The target is a phage integrase SAM-like domain-containing protein from Bacteroidota.

Target sequence, possibly a single domain of the protein: MAGTFQKNTLIRYRNIRDLYLQHKTEDIPDTVVLRKYIYPIHAISRTTLNTILNTQIDKELLKFSTNGR

Starting antibody Fv, numbered sequentially along each chain: VH: QVQLVQSGAEVKKPGASVKVSCKASGYTLYYSRINWMRQAPGQGLEWMGWIFKKYNFETYADKFQGRVTFTLDTSISTAYMELSRLRSDDTAVYYCARHPREDTPGLHYWGQGTLVTVSS VL: DVVMTQSPLSLPVTLGQPASISCRSSQSLYYPYSGNSLHWYLQKPGQSPQLLIYLVSNRESGVPDRFSGSGSGTDFTLKISRVEAEDVGVYYCMQSFQPPYTFGQGTKLEIK

All structures and binding changes described here are computational predictions, and none has been confirmed by measurement.

## Mutant 1: heavy-chain H99->K

Here H99->K in CDR-H3 raises predicted binding. The histidine has no stable contact, whereas the lysine rests against target T25, possibly helped by its reach. Other contacts shift too: heavy-chain K54 and R101 gain salt bridges to target D30 and E26, respectively, and heavy-chain T59 gains a hydrogen bond to target D58. Heavy-chain S32 loses its hydrogen bond to target E26, and heavy-chain D103 its salt bridge to target K36. The benefit may therefore depend on the surroundings as much as on lysine itself. This mutant becomes the incumbent, the best design so far and the base for further substitutions.

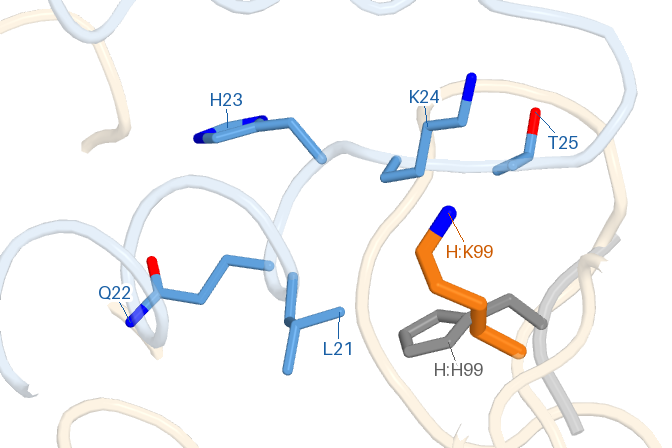
Heavy-chain H99->K, with the old side chain gray, the new one orange, and target L21, Q22, H23, K24 and T25 blue. The close-ups each come from a single predicted structure, whose polar contacts are dashed; the text follows the consensus of the predictions, so the two can differ.

## Mutant 2: heavy-chain P100->S

With P100->S, the predicted affinity for the target rises. Both residues only graze target T25, and heavy-chain K54 loses its salt bridge to target D30, so the contacts do not explain the gain. Removing the proline ring may let CDR-H3 settle more comfortably while keeping the side chain small. The substitution is carried forward.

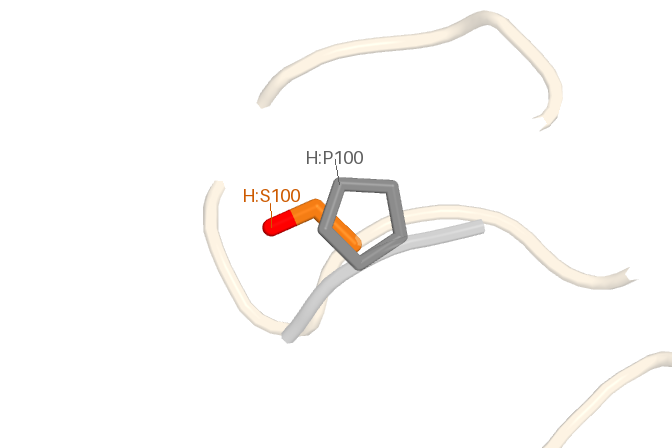
Heavy-chain P100->S, with no target residue near enough to be drawn.

## Mutant 3: heavy-chain S100->R

Modelled engagement of the target by the S100->R mutant wanes sharply. Serine sits at the fringe of target T25, but the arginine mutant cannot be placed reliably on the target, so its contacts are unknown. One reading is that this part of the loop cannot accommodate a long, charged side chain. The incumbent keeps serine.

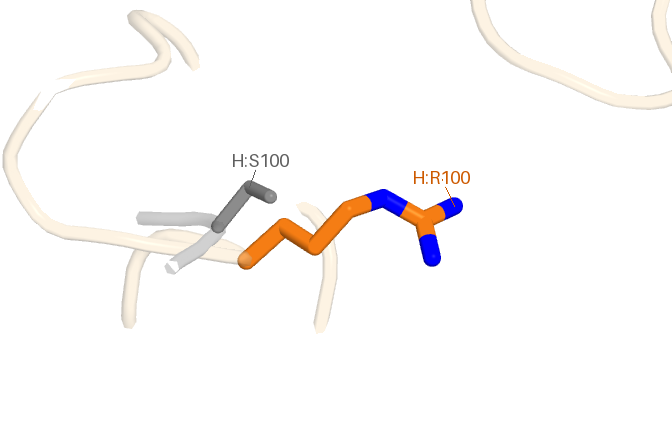
Heavy-chain S100->R laid onto the incumbent's pose, with no target residue close enough to show.

## Mutant 4: heavy-chain Y55->E

Here Y55->E in CDR-H2 greatly lowers predicted binding. The tyrosine lies against target Y20, L53 and N54, and its backbone hydrogen-bonds to target Q56. The glutamate mutant yields no trustworthy pose to compare. Exchanging a broad ring for a carboxylate probably sacrifices packing and brings a charge to a largely nonpolar patch, close to the acidic target D30. Tyrosine stays.

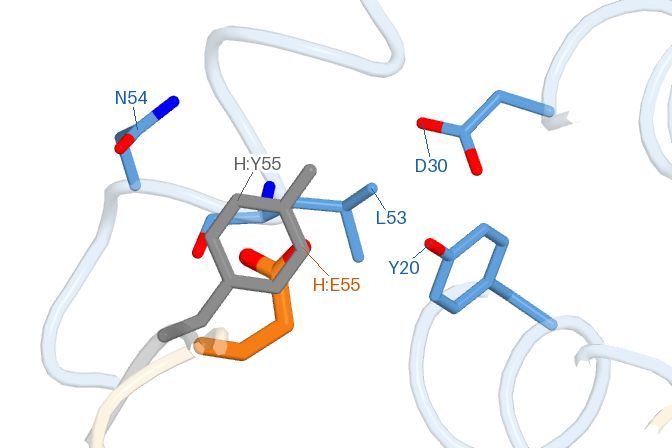
Heavy-chain Y55->E laid onto the incumbent's pose, with target Y20, D30, L53 and N54.

## Mutant 5: heavy-chain Y31->L

With Y31->L in CDR-H1, computed affinity stays about where it was. Leucine leans on target E26 just as tyrosine does, which suggests that this contact needs neither the aromatic ring nor its hydroxyl. The incumbent is unchanged.

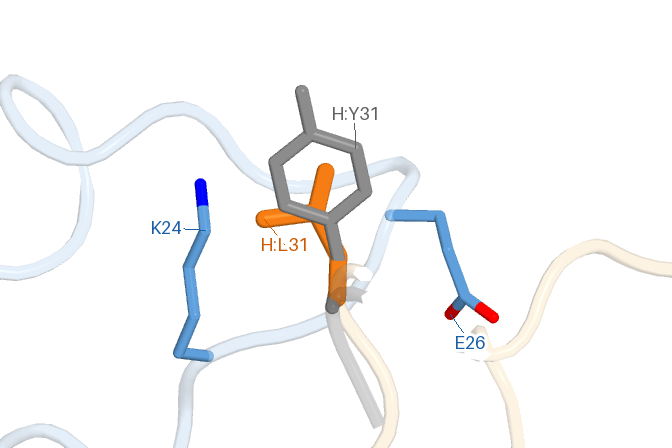
Heavy-chain Y31->L beside target K24 and E26.

## Mutant 6: heavy-chain R33->L

Predicted engagement of the target by the R33->L mutant intensifies. Both side chains meet target L21 from CDR-H1, but leucine offers a nonpolar partner with no charge to bury, a plausible reason for the gain. Nearby rings also adjust: heavy-chain F52 adds contacts with target Y20 and K24, and heavy-chain W50 trades target R17 for D18. This mutant becomes the incumbent.

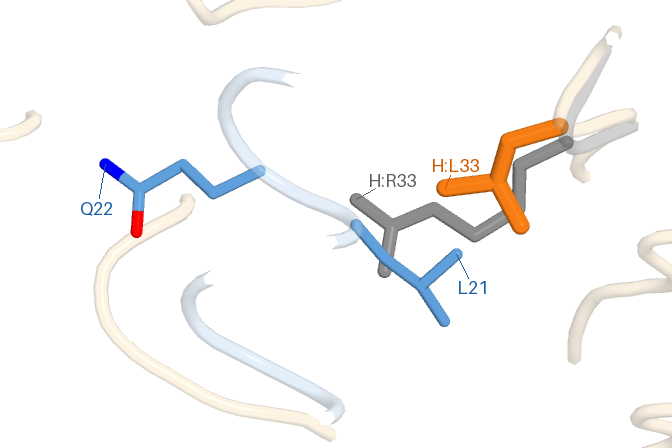
Heavy-chain R33->L beside target L21 and Q22.

## Mutant 7: light-chain Y33->R

Here Y33->R in CDR-L1 keeps predicted binding roughly steady. Tyrosine rests on target P40, while arginine lies against target Y37 instead. One packing contact appears to substitute for the other, and the new charge forms no salt bridge. The substitution is not kept.

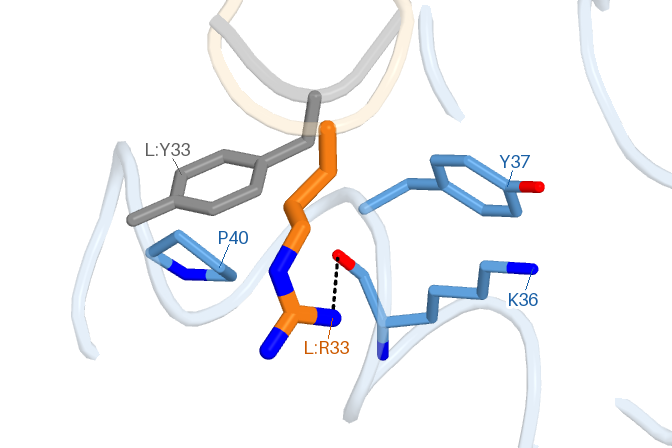
Light-chain Y33->R with target K36, Y37 and P40.

## Mutant 8: heavy-chain R98->N

With R98->N in CDR-H3, the expected affinity changes little. Arginine forms a salt bridge with target E26, whereas the shorter, neutral asparagine makes no lasting contact. Heavy-chain S32 also loses its hydrogen bond to target E26, and heavy-chain K99 leaves target Q22 and T25. Heavy-chain K54 approaches the like charge of target K24. However, heavy-chain T28 now hydrogen-bonds to target E26 through both backbone and side chain, which may offset the losses. The incumbent retains arginine.

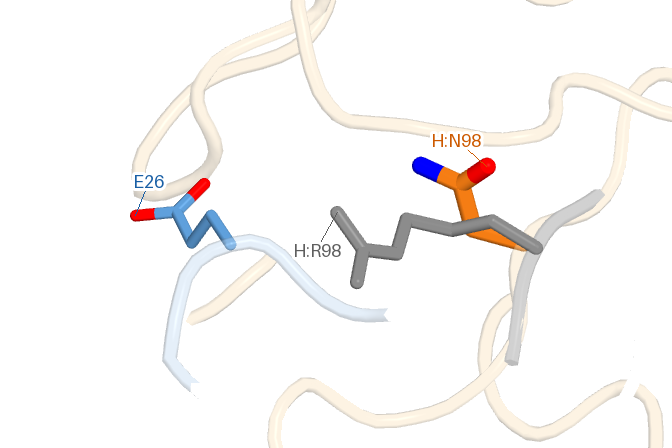
Heavy-chain R98->N with target E26.

## Mutant 9: heavy-chain K99->F

Computed engagement of the target by the K99->F mutant wanes. In the incumbent, lysine lies along target Q22 and T25. Phenylalanine keeps only the Q22 contact, and the hydrogen bond from heavy-chain S32 to target E26 disappears. A bulky, wholly nonpolar ring seems a poor match for this polar stretch of the target. Lysine stays.

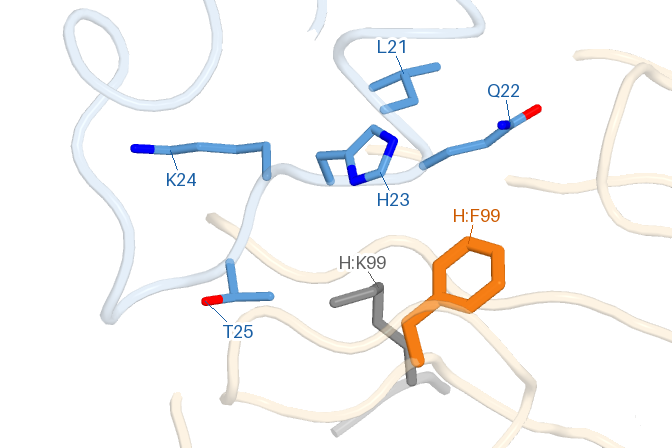
Heavy-chain K99->F with target L21, Q22, H23, K24 and T25.

## Mutant 10: heavy-chain F52->Y

Here F52->Y in CDR-H2 leaves modelled binding about level. Phenylalanine touches target Y20, L21 and K24, while tyrosine holds on to L21 alone. Heavy-chain Y31 also parts from target E26, and heavy-chain K99 from target Q22. These losses have little apparent cost, so the ring's contact with target L21 may be the one that matters most. The incumbent stands.

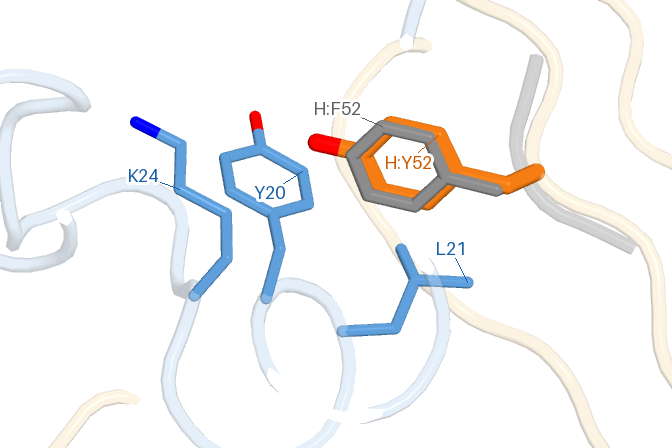
Heavy-chain F52->Y beside target Y20, L21 and K24.

## Mutant 11: heavy-chain Y55->I

With Y55->I, predicted affinity falls. Tyrosine spans target Y20, L53 and N54, and hydrogen-bonds to target D30 and, through its backbone, to target Q56. Isoleucine reaches only target L53. Packing is also lost between heavy-chain W50, F57 and K99 and target D18, L53 and Q22, respectively. Heavy-chain K54 picks up contacts with target Y20, K24 and D30, evidently too little to compensate. Hydrophobicity alone seems insufficient here, probably because a short, branched side chain cannot cover the same area as a ring. Tyrosine is retained.

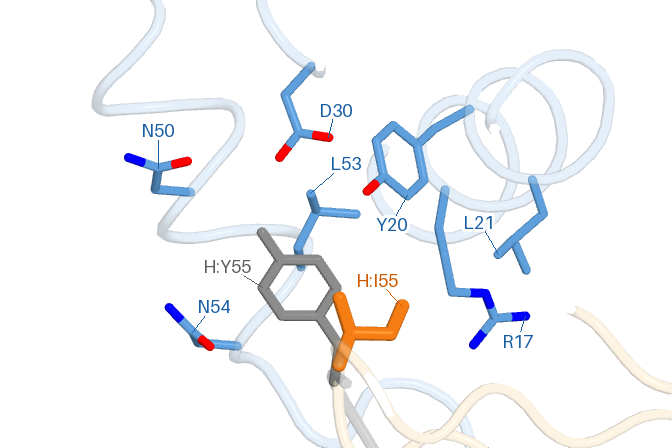
Heavy-chain Y55->I among target R17, Y20, L21, D30, N50, L53 and N54.

## Mutant 12: heavy-chain W50->F

Predicted engagement of the target by the W50->F mutant persists essentially unchanged. Tryptophan contacts target D18 and L21 from CDR-H2, and the smaller ring keeps only L21. Target Q22 loses its contact with heavy-chain K99 but gains a hydrogen bond to the backbone of light-chain F97. Either ring appears adequate beside target L21. The incumbent keeps tryptophan.

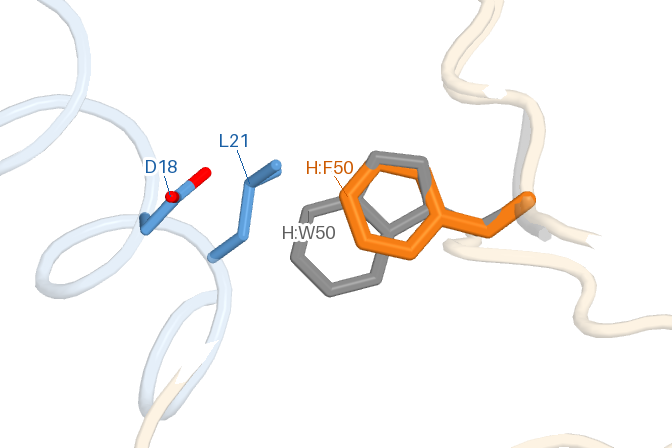
Heavy-chain W50->F with target D18 and L21.

## Mutant 13: heavy-chain E58->Y

Here E58->Y in CDR-H2 keeps computed binding about steady. Both residues merely brush target D58. Heavy-chain T59 gains packing against that aspartate, while heavy-chain K99 slips away from target Q22. The position seems too peripheral for this change in charge and size to matter, and the substitution is dropped.

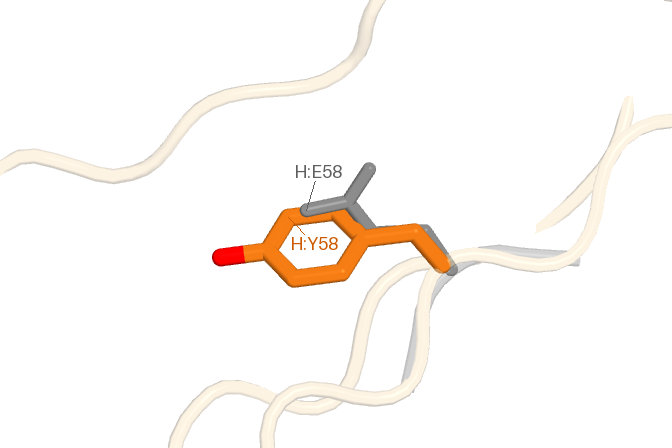
Heavy-chain E58->Y, with no target residue near enough to appear.

## Mutant 14: light-chain Y31->H

With Y31->H in CDR-L1, modelled affinity remains about the same. Tyrosine sits against the nonpolar target residues L19 and I41, whereas histidine only skims L19. No new contact accounts for the tolerance, so this packing may contribute little. The incumbent is unchanged.

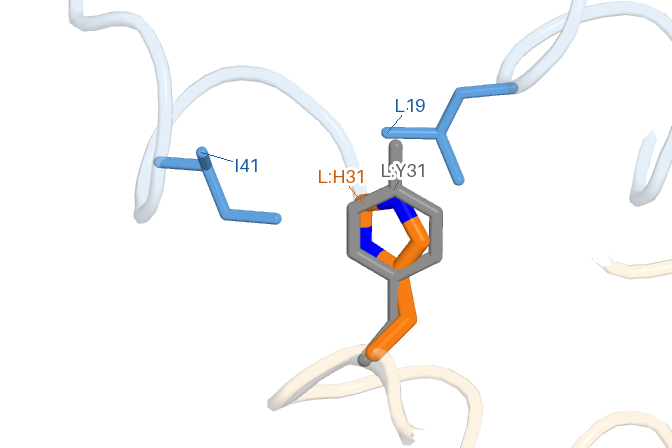
Light-chain Y31->H beside target L19 and I41.

## Mutant 15: light-chain P99->S

Engagement of the target by the P99->S mutant is predicted to intensify. The CDR-L3 proline simply rests against target D18, while serine hydrogen-bonds to it through both backbone and side chain. This likely explains the gain, since serine offers the aspartate an amide hydrogen and a hydroxyl that proline lacks.

Elsewhere, heavy-chain T59 gains a hydrogen bond to target R17, and heavy-chain K54 forms a salt bridge with target D30 while nearing the positive target K24. Heavy-chain Y55 loses its backbone bond to target Q56, and heavy-chain R101 its packing against target D27. This mutant becomes the incumbent.

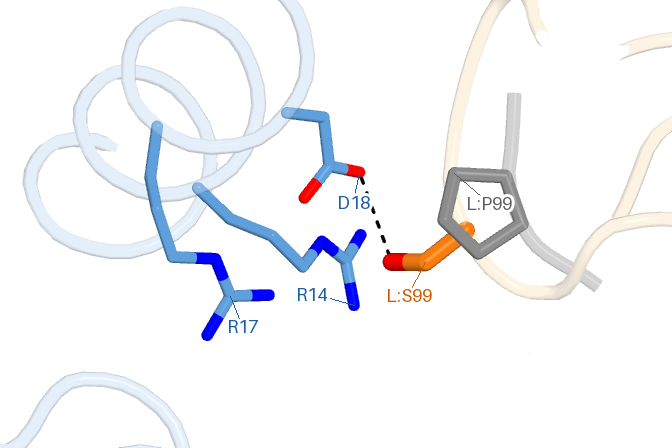
Light-chain P99->S with target R14, R17 and D18.

## Mutant 16: heavy-chain K99->H

Here K99->H, a return to the starting residue, keeps predicted binding roughly steady. Lysine contacts target Q22 and T25, while histidine touches T25 and hydrogen-bonds to the backbone of target K24. Histidine has no such foothold in the starting design, so the intervening substitutions may have changed how it sits, though none can be singled out. The incumbent keeps lysine.

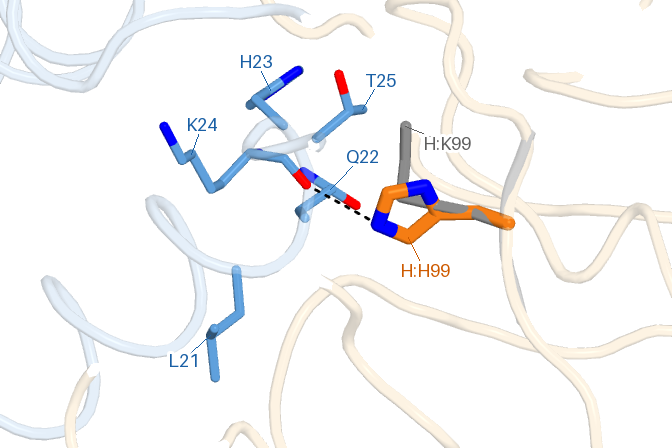
Heavy-chain K99->H with target L21, Q22, H23, K24 and T25.

## Mutant 17: light-chain P32->I

With P32->I in CDR-L1, expected affinity stays close to where it was. Proline presses against target I41, while isoleucine makes only glancing contact with target P40 and I41. As at the neighbouring light-chain positions, the exact packing seems to matter little. Proline stays.

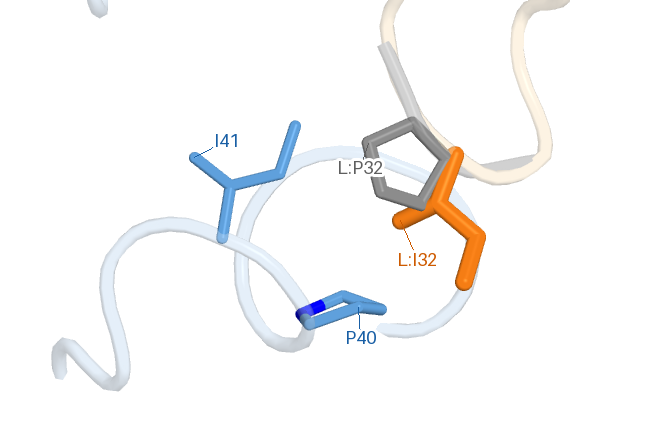
Light-chain P32->I beside target P40 and I41.

## Mutant 18: heavy-chain Y55->F

Modelled engagement of the target by the Y55->F mutant persists largely unchanged. Phenylalanine preserves the packing against target Y20, L53 and N54 but, having no hydroxyl, gives up the hydrogen bond to target D30. Taken with the glutamate and isoleucine mutants, this points to the aromatic ring as the important feature. The incumbent stands.

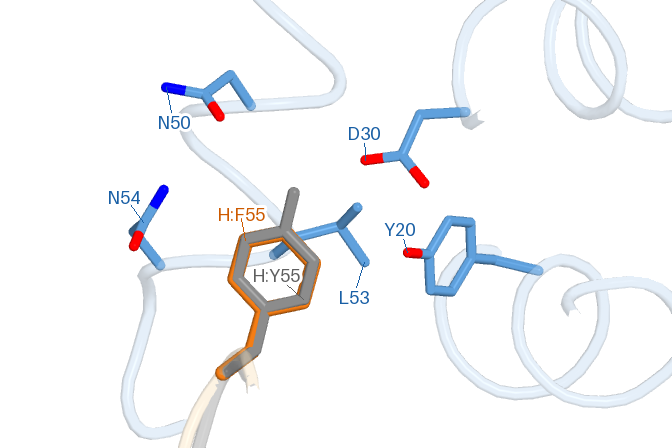
Heavy-chain Y55->F among target Y20, D30, N50, L53 and N54.

## The best design and what the target favors

The best design in the series is mutant 15, which is predicted to bind far better than the start. It carries heavy-chain R33->L + H99->K + P100->S and light-chain P99->S.

Final sequence: VH: QVQLVQSGAEVKKPGASVKVSCKASGYTLYYSLINWMRQAPGQGLEWMGWIFKKYNFETYADKFQGRVTFTLDTSISTAYMELSRLRSDDTAVYYCARKSREDTPGLHYWGQGTLVTVSS VL: DVVMTQSPLSLPVTLGQPASISCRSSQSLYYPYSGNSLHWYLQKPGQSPQLLIYLVSNRESGVPDRFSGSGSGTDFTLKISRVEAEDVGVYYCMQSFQSPYTFGQGTKLEIK

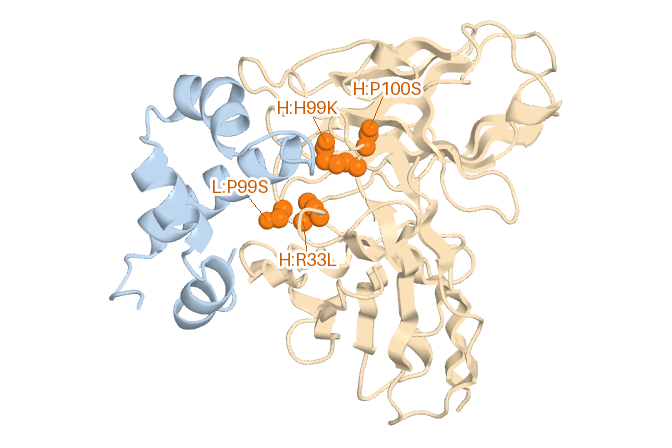
The whole final complex, with the target pale blue, the binder pale orange, and side chains that differ from the start as orange spheres.

The predictions favor a nonpolar core over target Y20, L21 and L53. The clearest requirement is an aromatic ring at heavy-chain 55, where tyrosine and phenylalanine both serve, isoleucine is worse and glutamate is far worse. Around target L21, they favor leucine over arginine at heavy-chain 33, alongside rings at heavy-chain 50, 52 and 57. Positions 50 and 52 each tolerate a conservative aromatic exchange, while 57 is untested.

Beside this core, the predictions favor hydrogen-bond donors for target D18, as serine provides at light-chain 99. Heavy-chain 99 does best with a polar residue that reaches target T25: lysine, or histidine in the final background, but not phenylalanine. At heavy-chain 100, serine is preferred to proline, and arginine should be avoided.

Heavy-chain R101 and D103 form modelled salt bridges with target D27 and K36, respectively, but no mutant tests their importance. Heavy-chain 31, 58 and 98 and light-chain 31 to 33 each accept the one substitution tried with little predicted change, so they appear to allow more freedom, at least when altered singly.